The target is the CFEM domain of effector CFEM8 from Marssonina brunnea f. sp. multigermtubi.

Target sequence: QSMDGIPTCALQCLAQAVVTGGCEASDQACQCGPAREAITAAATPCLLSACTDAADLATAASVGNGMCDKYKMGGDDAAPSPSVNTPAAAAPYPT

Starting minibinder sequence: QQQQELALLKAGMSRRERRIVMYLQVIEMLLEYARRNPNLSEEERERVARRISQLIELIRRTLNQ

Computed backbone of the complex, before any changes:
């Protein structure tokens, strides 16, 4: 819940997005659960305007996604997507 | 318990790989945002495109290091 490594440009956007999504500022279960999609959608236009540096935008998304991945499933950064493309394609998927 | 040695080796690769994944996650998020909002203003569409281009450039730089 602490802003660990979140760029300054993203802090205000994320705080506003949490409110827009209907969560209390300290309620991670809400922020990472039912409201996560709404918060992400609300934050995106603000981040696009405030974080003109794409690296800062990516850092903010990574920190937020990592926190929610741990909270929701106890997973790591892999939860946002299992690698952008299929992991190594045709590689190890047991059927 | 041999994780200290592996962590040292993976730190550089893990750091670079994490950075690329981070950039790709944001690209996907921006594309999804644009797909869900077909009525974005031209200004917002330009911002989305600009950020995606910047993220692709960051990935290319990271891969070439």
């Amino acid at each position: 819940q602490s802003m660990d490594g979140i760029p300054t440009c993203a802090l205000q956007c994320l705080a506003q997005a949490v409110v827009t999504g209907g969560c209390e500022a300290s309620d991670q279960a809400c922020q990472c659960g039912p409201a996560r999609e709404a918060i992400t959608a609300a934050a995106t236009p603000c981040l696009l305007s405030a974080c003109t540096d794409a690296a800062d935008l990516a850092t903010a998304a990574s920190v937020g996604n990592g926190m929610c991945d741990k909270y929701k499933m106890g997973g790591d950064d892999a939860a946002p997507s299992p690698s952008v493309n299929t992991p190594a394609a045709a590689a190890p998927y047991p059927t | 318990q041999q994780q200290q040695e592996l962590a040292l080796l993976k730190a550089g690769m893990s750091r670079r790989e994490r950075r690329i994944v981070m950039y790709l996650q944001v690209i996907e998020m921006l594309l999804e945002y644009a797909r869900r909002n077909p009525n974005l203003s031209e200004e917002e569409r330009e911002r989305v495109a600009r950020r995606i281009s910047q993220l692709i450039e960051l990935i290319r730089r990271t891969l070439n290091q």

All structures and binding effects here are computed predictions; none was measured in a laboratory.

## Variant 1: position 25

The first substitution is Q to E at position 25, in the binder's second helix. The starting design has no reliable docking, so the glutamine's contacts are unknown. The model reports improved binding, and this variant becomes the reference. The binder now docks, but E25 holds no steady contact with the target that would explain the gain.

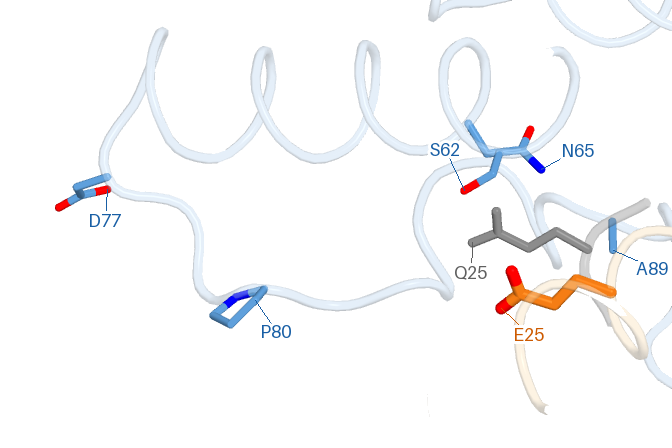
Q to E at position 25, with the old side chain gray, the new one orange, and target residues including S62 and N65 blue. The close-ups each come from a single predicted structure, whose polar contacts are dashed; some don't hold up in repeat predictions, and the text doesn't count them.

## Variant 2: positions 32 and 51

E to H at position 32 comes with R to F at position 51. Binder E32 has no regular partner, while R51, in helix 3, hydrogen-bonds to the target's L48 backbone and lies against L48, T52 and L57. The prediction flags a possible affinity loss, so the reference stays. No convincing complex forms, and neither substitution can be blamed alone.

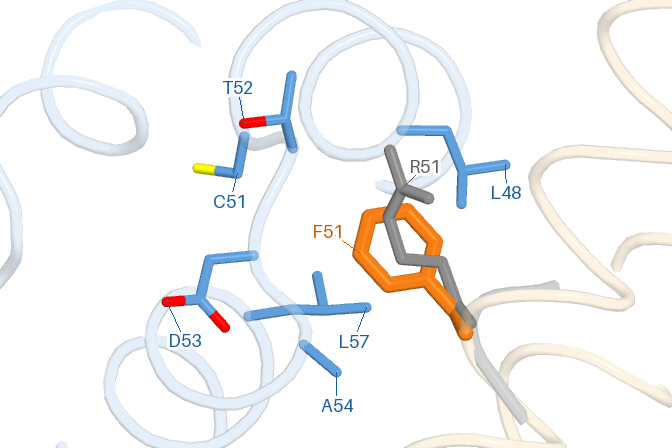
R to F at position 51, near target L48, T52 and L57.

## Variant 3: positions 26, 32 and 51

The same pair is joined by V to A at position 26, where the helix 2 valine touches target L57 and A58. With all three, engagement is expected to be greatly enhanced, and they are carried forward.

The binder shifts. Its A26 meets target A58, H32 hydrogen-bonds to target Y93, and F51 covers target L48, D53, A54 and L57. Binder M29 reaches target L57, and Q54 bonds to the backbone of target A54, which binder L58 leaves. Only the alanine separates this variant from the previous one, so it makes the difference in this background, probably because branched valine keeps the helix from seating closely.

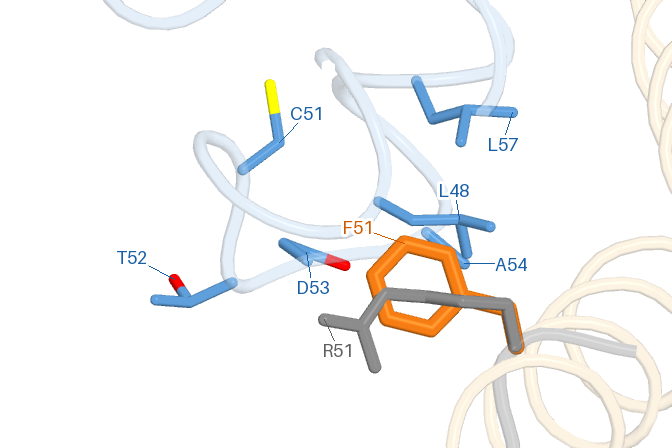
R to F at position 51, with target L48, D53, A54 and L57.

## Variant 4: positions 4 and 48

Q to I at position 4 changes a helix 1 residue with no lasting target contact; V to A at position 48 shortens a helix 3 side chain resting on target L48. Modelled binding improves slightly, and both are kept. Binder I4 finds no steady partner and A48 only grazes the leucine, leaving the small gain unexplained.

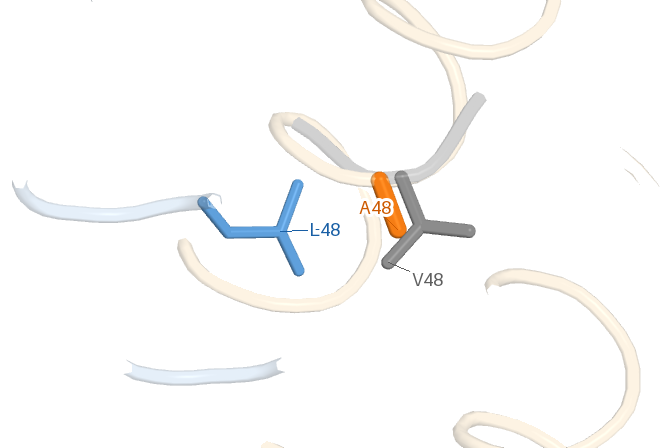
V to A at position 48, beside target L48.

## Variant 5: positions 51 and 55

Next come F to W at position 51 and L to Y at position 55. The phenylalanine covers target L48, D53, A54 and L57, and the leucine, a turn along, touches A54. The computed result flags a possible large affinity loss, and both are dropped. Reliable docking disappears, perhaps because one or both larger side chains crowd the surface around target A54.

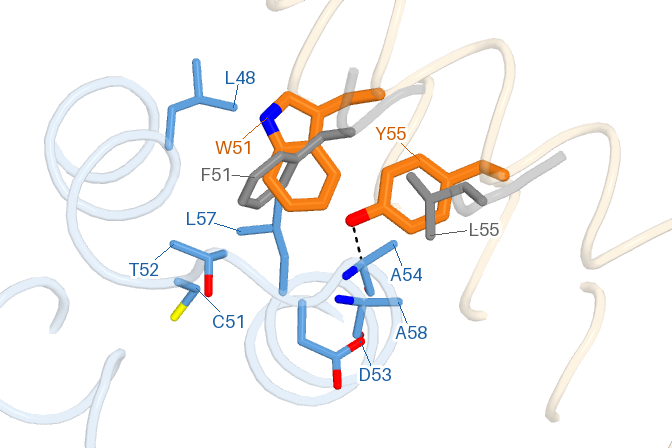
F to W at position 51 and L to Y at position 55, around target L48, A54 and L57.

## Variant 6: position 36

R to K at position 36 replaces a helix 2 arginine salt-bridged to target E37. With lysine, engagement is expected to be preserved, and the reference keeps arginine. The bridge survives while contacts elsewhere rearrange, suggesting that either positive side chain serves.

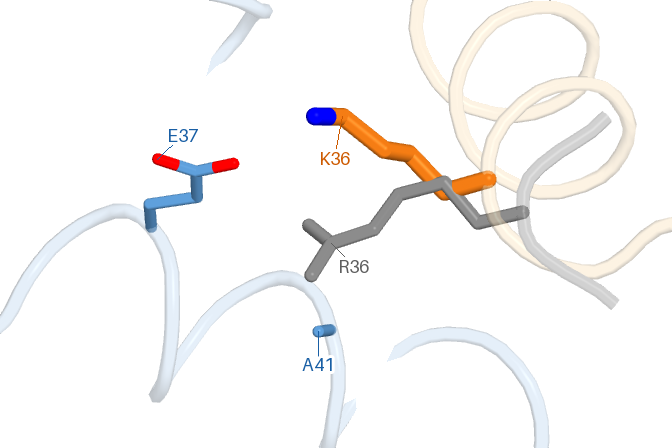
R to K at position 36, with target E37 and A41.

## Variant 7: positions 3, 8 and 29

This variant combines Q to R at position 3, L to F at position 8 and M to K at position 29. The glutamine hydrogen-bonds to target K72, the leucine touches target M73, and the methionine nestles among target T40, T44 and L57. The model reports severely impaired binding, so none is retained.

The binder has no dependable placement. Burying lysine's charge in methionine's largely nonpolar site is a plausible cause, though arginine near target K72 or the bulkier phenylalanine could contribute.

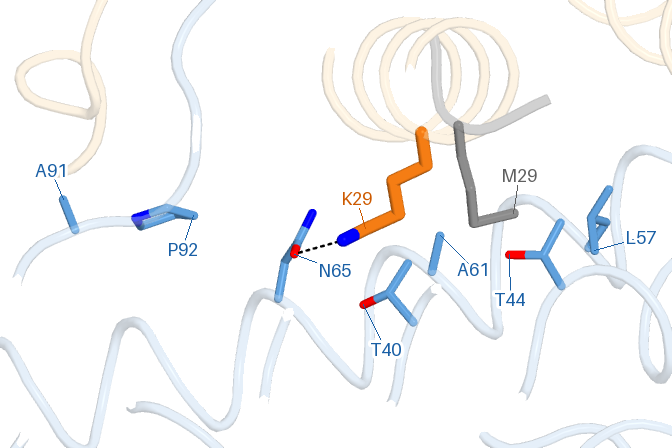
M to K at position 29, among target T40, T44, L57 and A61.

## Variant 8: position 51

F to I at position 51 removes the ring spanning target L48, D53, A54 and L57. The prediction points to little change in affinity, and the reference stands. Isoleucine keeps target L48 and A54 as the binder shifts, so the ring's wider reach appears dispensable.

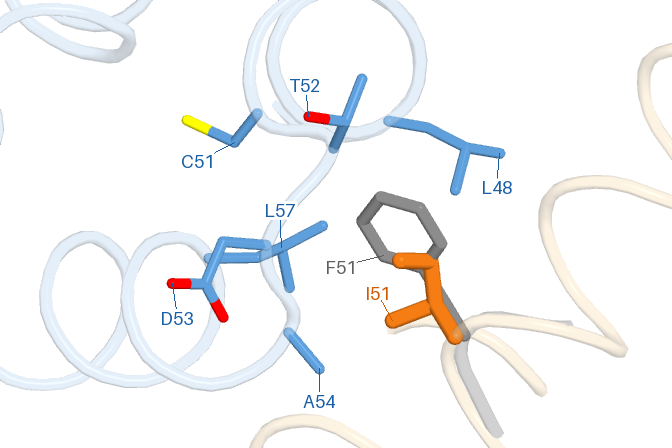
F to I at position 51, with target L48, A54 and L57.

## Variant 9: position 55

L to I at position 55 reshapes the side chain against target A54. If the binder takes this on, its engagement is predicted to be greatly impaired, so leucine stays.

Isoleucine touches target A58 instead, binder M22 moves from target A58 to N65, and helix 1 contacts rearrange. Since the two side chains are the same size, branching nearer the backbone probably disturbs the fit.

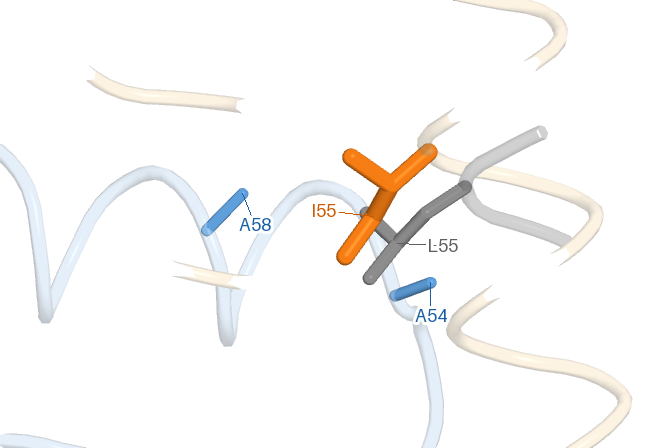
L to I at position 55, beside target A54 and A58.

## Variant 10: position 33

Y to F at position 33 takes the hydroxyl off a helix 2 ring lying on target T44, P45 and L48. Modelled binding is essentially unaltered, and tyrosine remains. Phenylalanine touches the same residues, which suggests that the ring does the work.

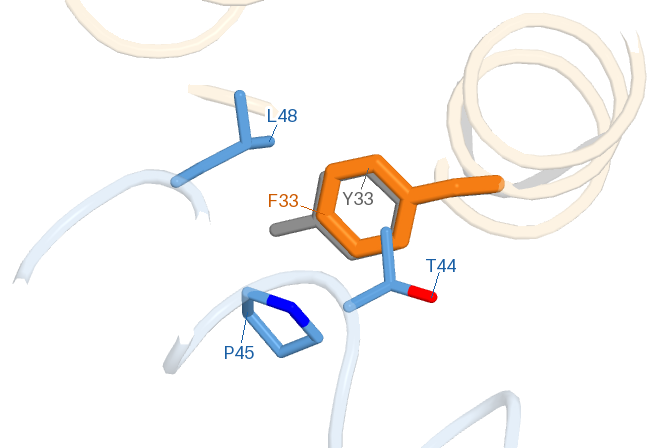
Y to F at position 33, with target T44, P45 and L48.

## Variant 11: positions 25, 26 and 62

E to Q at position 25 and A to V at position 26 restore starting residues, alongside T to I at position 62. In the reference, the glutamate hydrogen-bonds to target N65 and touches P92, the alanine meets target A58, and the threonine has no consistent partner. The calculation flags a possible steep affinity loss, and the set is discarded.

No trustworthy docking remains. Crowding by valine would fit the earlier comparison, but the other substitutions may share responsibility.

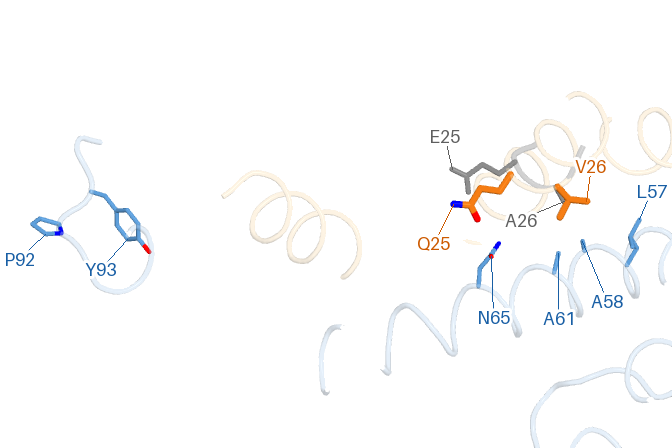
A to V at position 26 and E to Q at position 25, near target A58, N65 and P92.

## Variant 12: position 51

F to T at position 51 puts a small polar residue where the ring covers target L48, D53, A54 and L57. Engagement is expected to hold about steady, and the reference is unchanged. Like isoleucine, threonine retains target L48 and A54, perhaps through its methyl group. Binder L58 also reaches target A54, while some helix 1 contacts lapse.

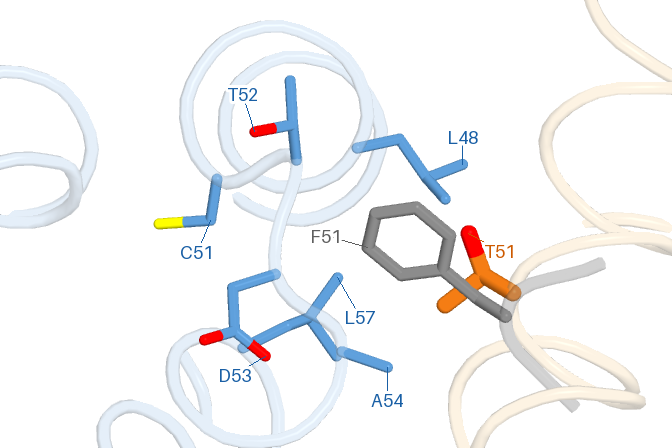
F to T at position 51, with target L48, A54 and L57.

## Variant 13: positions 1, 30 and 42

Here Q to N at position 1 joins L to I at position 30 and E to R at position 42. Of the old residues, only the helix 2 leucine steadily touches the target, at L48. The model gives improved binding, and all three enter the reference. Isoleucine keeps that contact and the others still lack partners, so the contacts do not reveal which substitution helps.

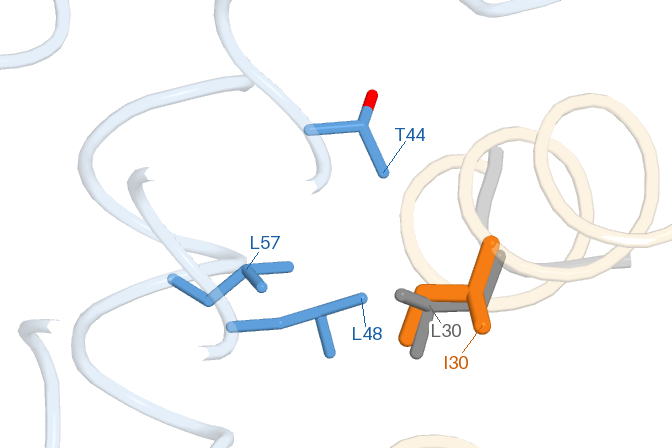
L to I at position 30, near target T44, L48 and L57.

## Variant 14: positions 26 and 65

A to V at position 26 comes with Q to N at position 65. The alanine sits against target A58; the binder's terminal glutamine makes no persistent contact. The prediction flags a possible large drop in affinity, and neither is adopted. Docking again becomes unreliable. With the other substitution conservative and outside the interface, valine's bulk is the likelier cause.

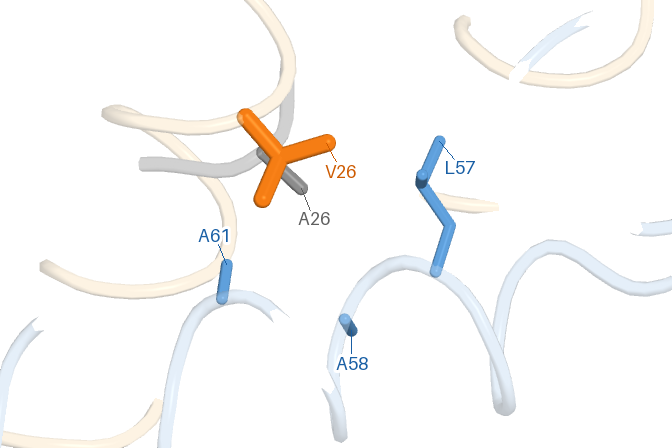
A to V at position 26, facing target L57, A58 and A61.

## What the target wants

The best design is variant 13, predicted to bind far better than the start: NQQIELALLKAGMSRRERRIVMYLEAIEMILHYARRNPNLSREERERAARFISQLIELIRRTLNQ

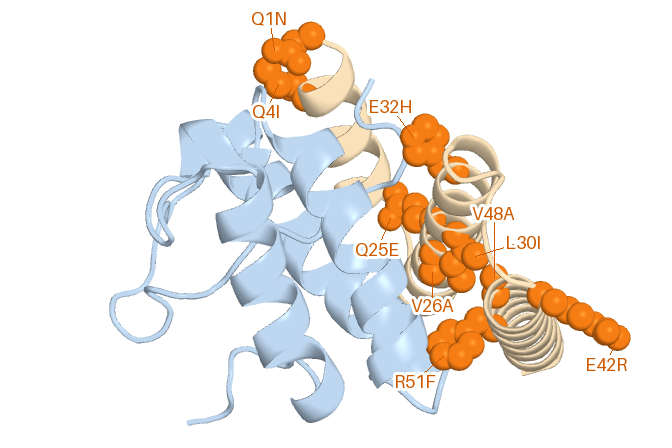
The final complex, with the target pale blue, the binder pale orange, and side chains that differ from the start as orange spheres.

The predictions favor close, mostly nonpolar packing of binder helices 2 and 3 over target T44, L48, A54, L57 and A58. The clearest preferences are small alanine at binder position 26 and leucine at 55. Position 33 accepts tyrosine or phenylalanine, and 51 accepts phenylalanine, isoleucine or threonine, all touching target L48 and A54. Methionine at 29 and an aliphatic residue at 30 fill out the patch, though neither position was varied alone.

Around that patch, the favored design pairs glutamate at 25 with target N65, glutamine at 3 with target K72, and lysine at 10 with target D69. Arginine and lysine serve about equally at binder position 36.

The predictions argue against valine at 26 and isoleucine at 55. Less certainly, because those substitutions came in groups, they also discourage a charge at 29 and the combination of tryptophan at 51 with tyrosine at 55.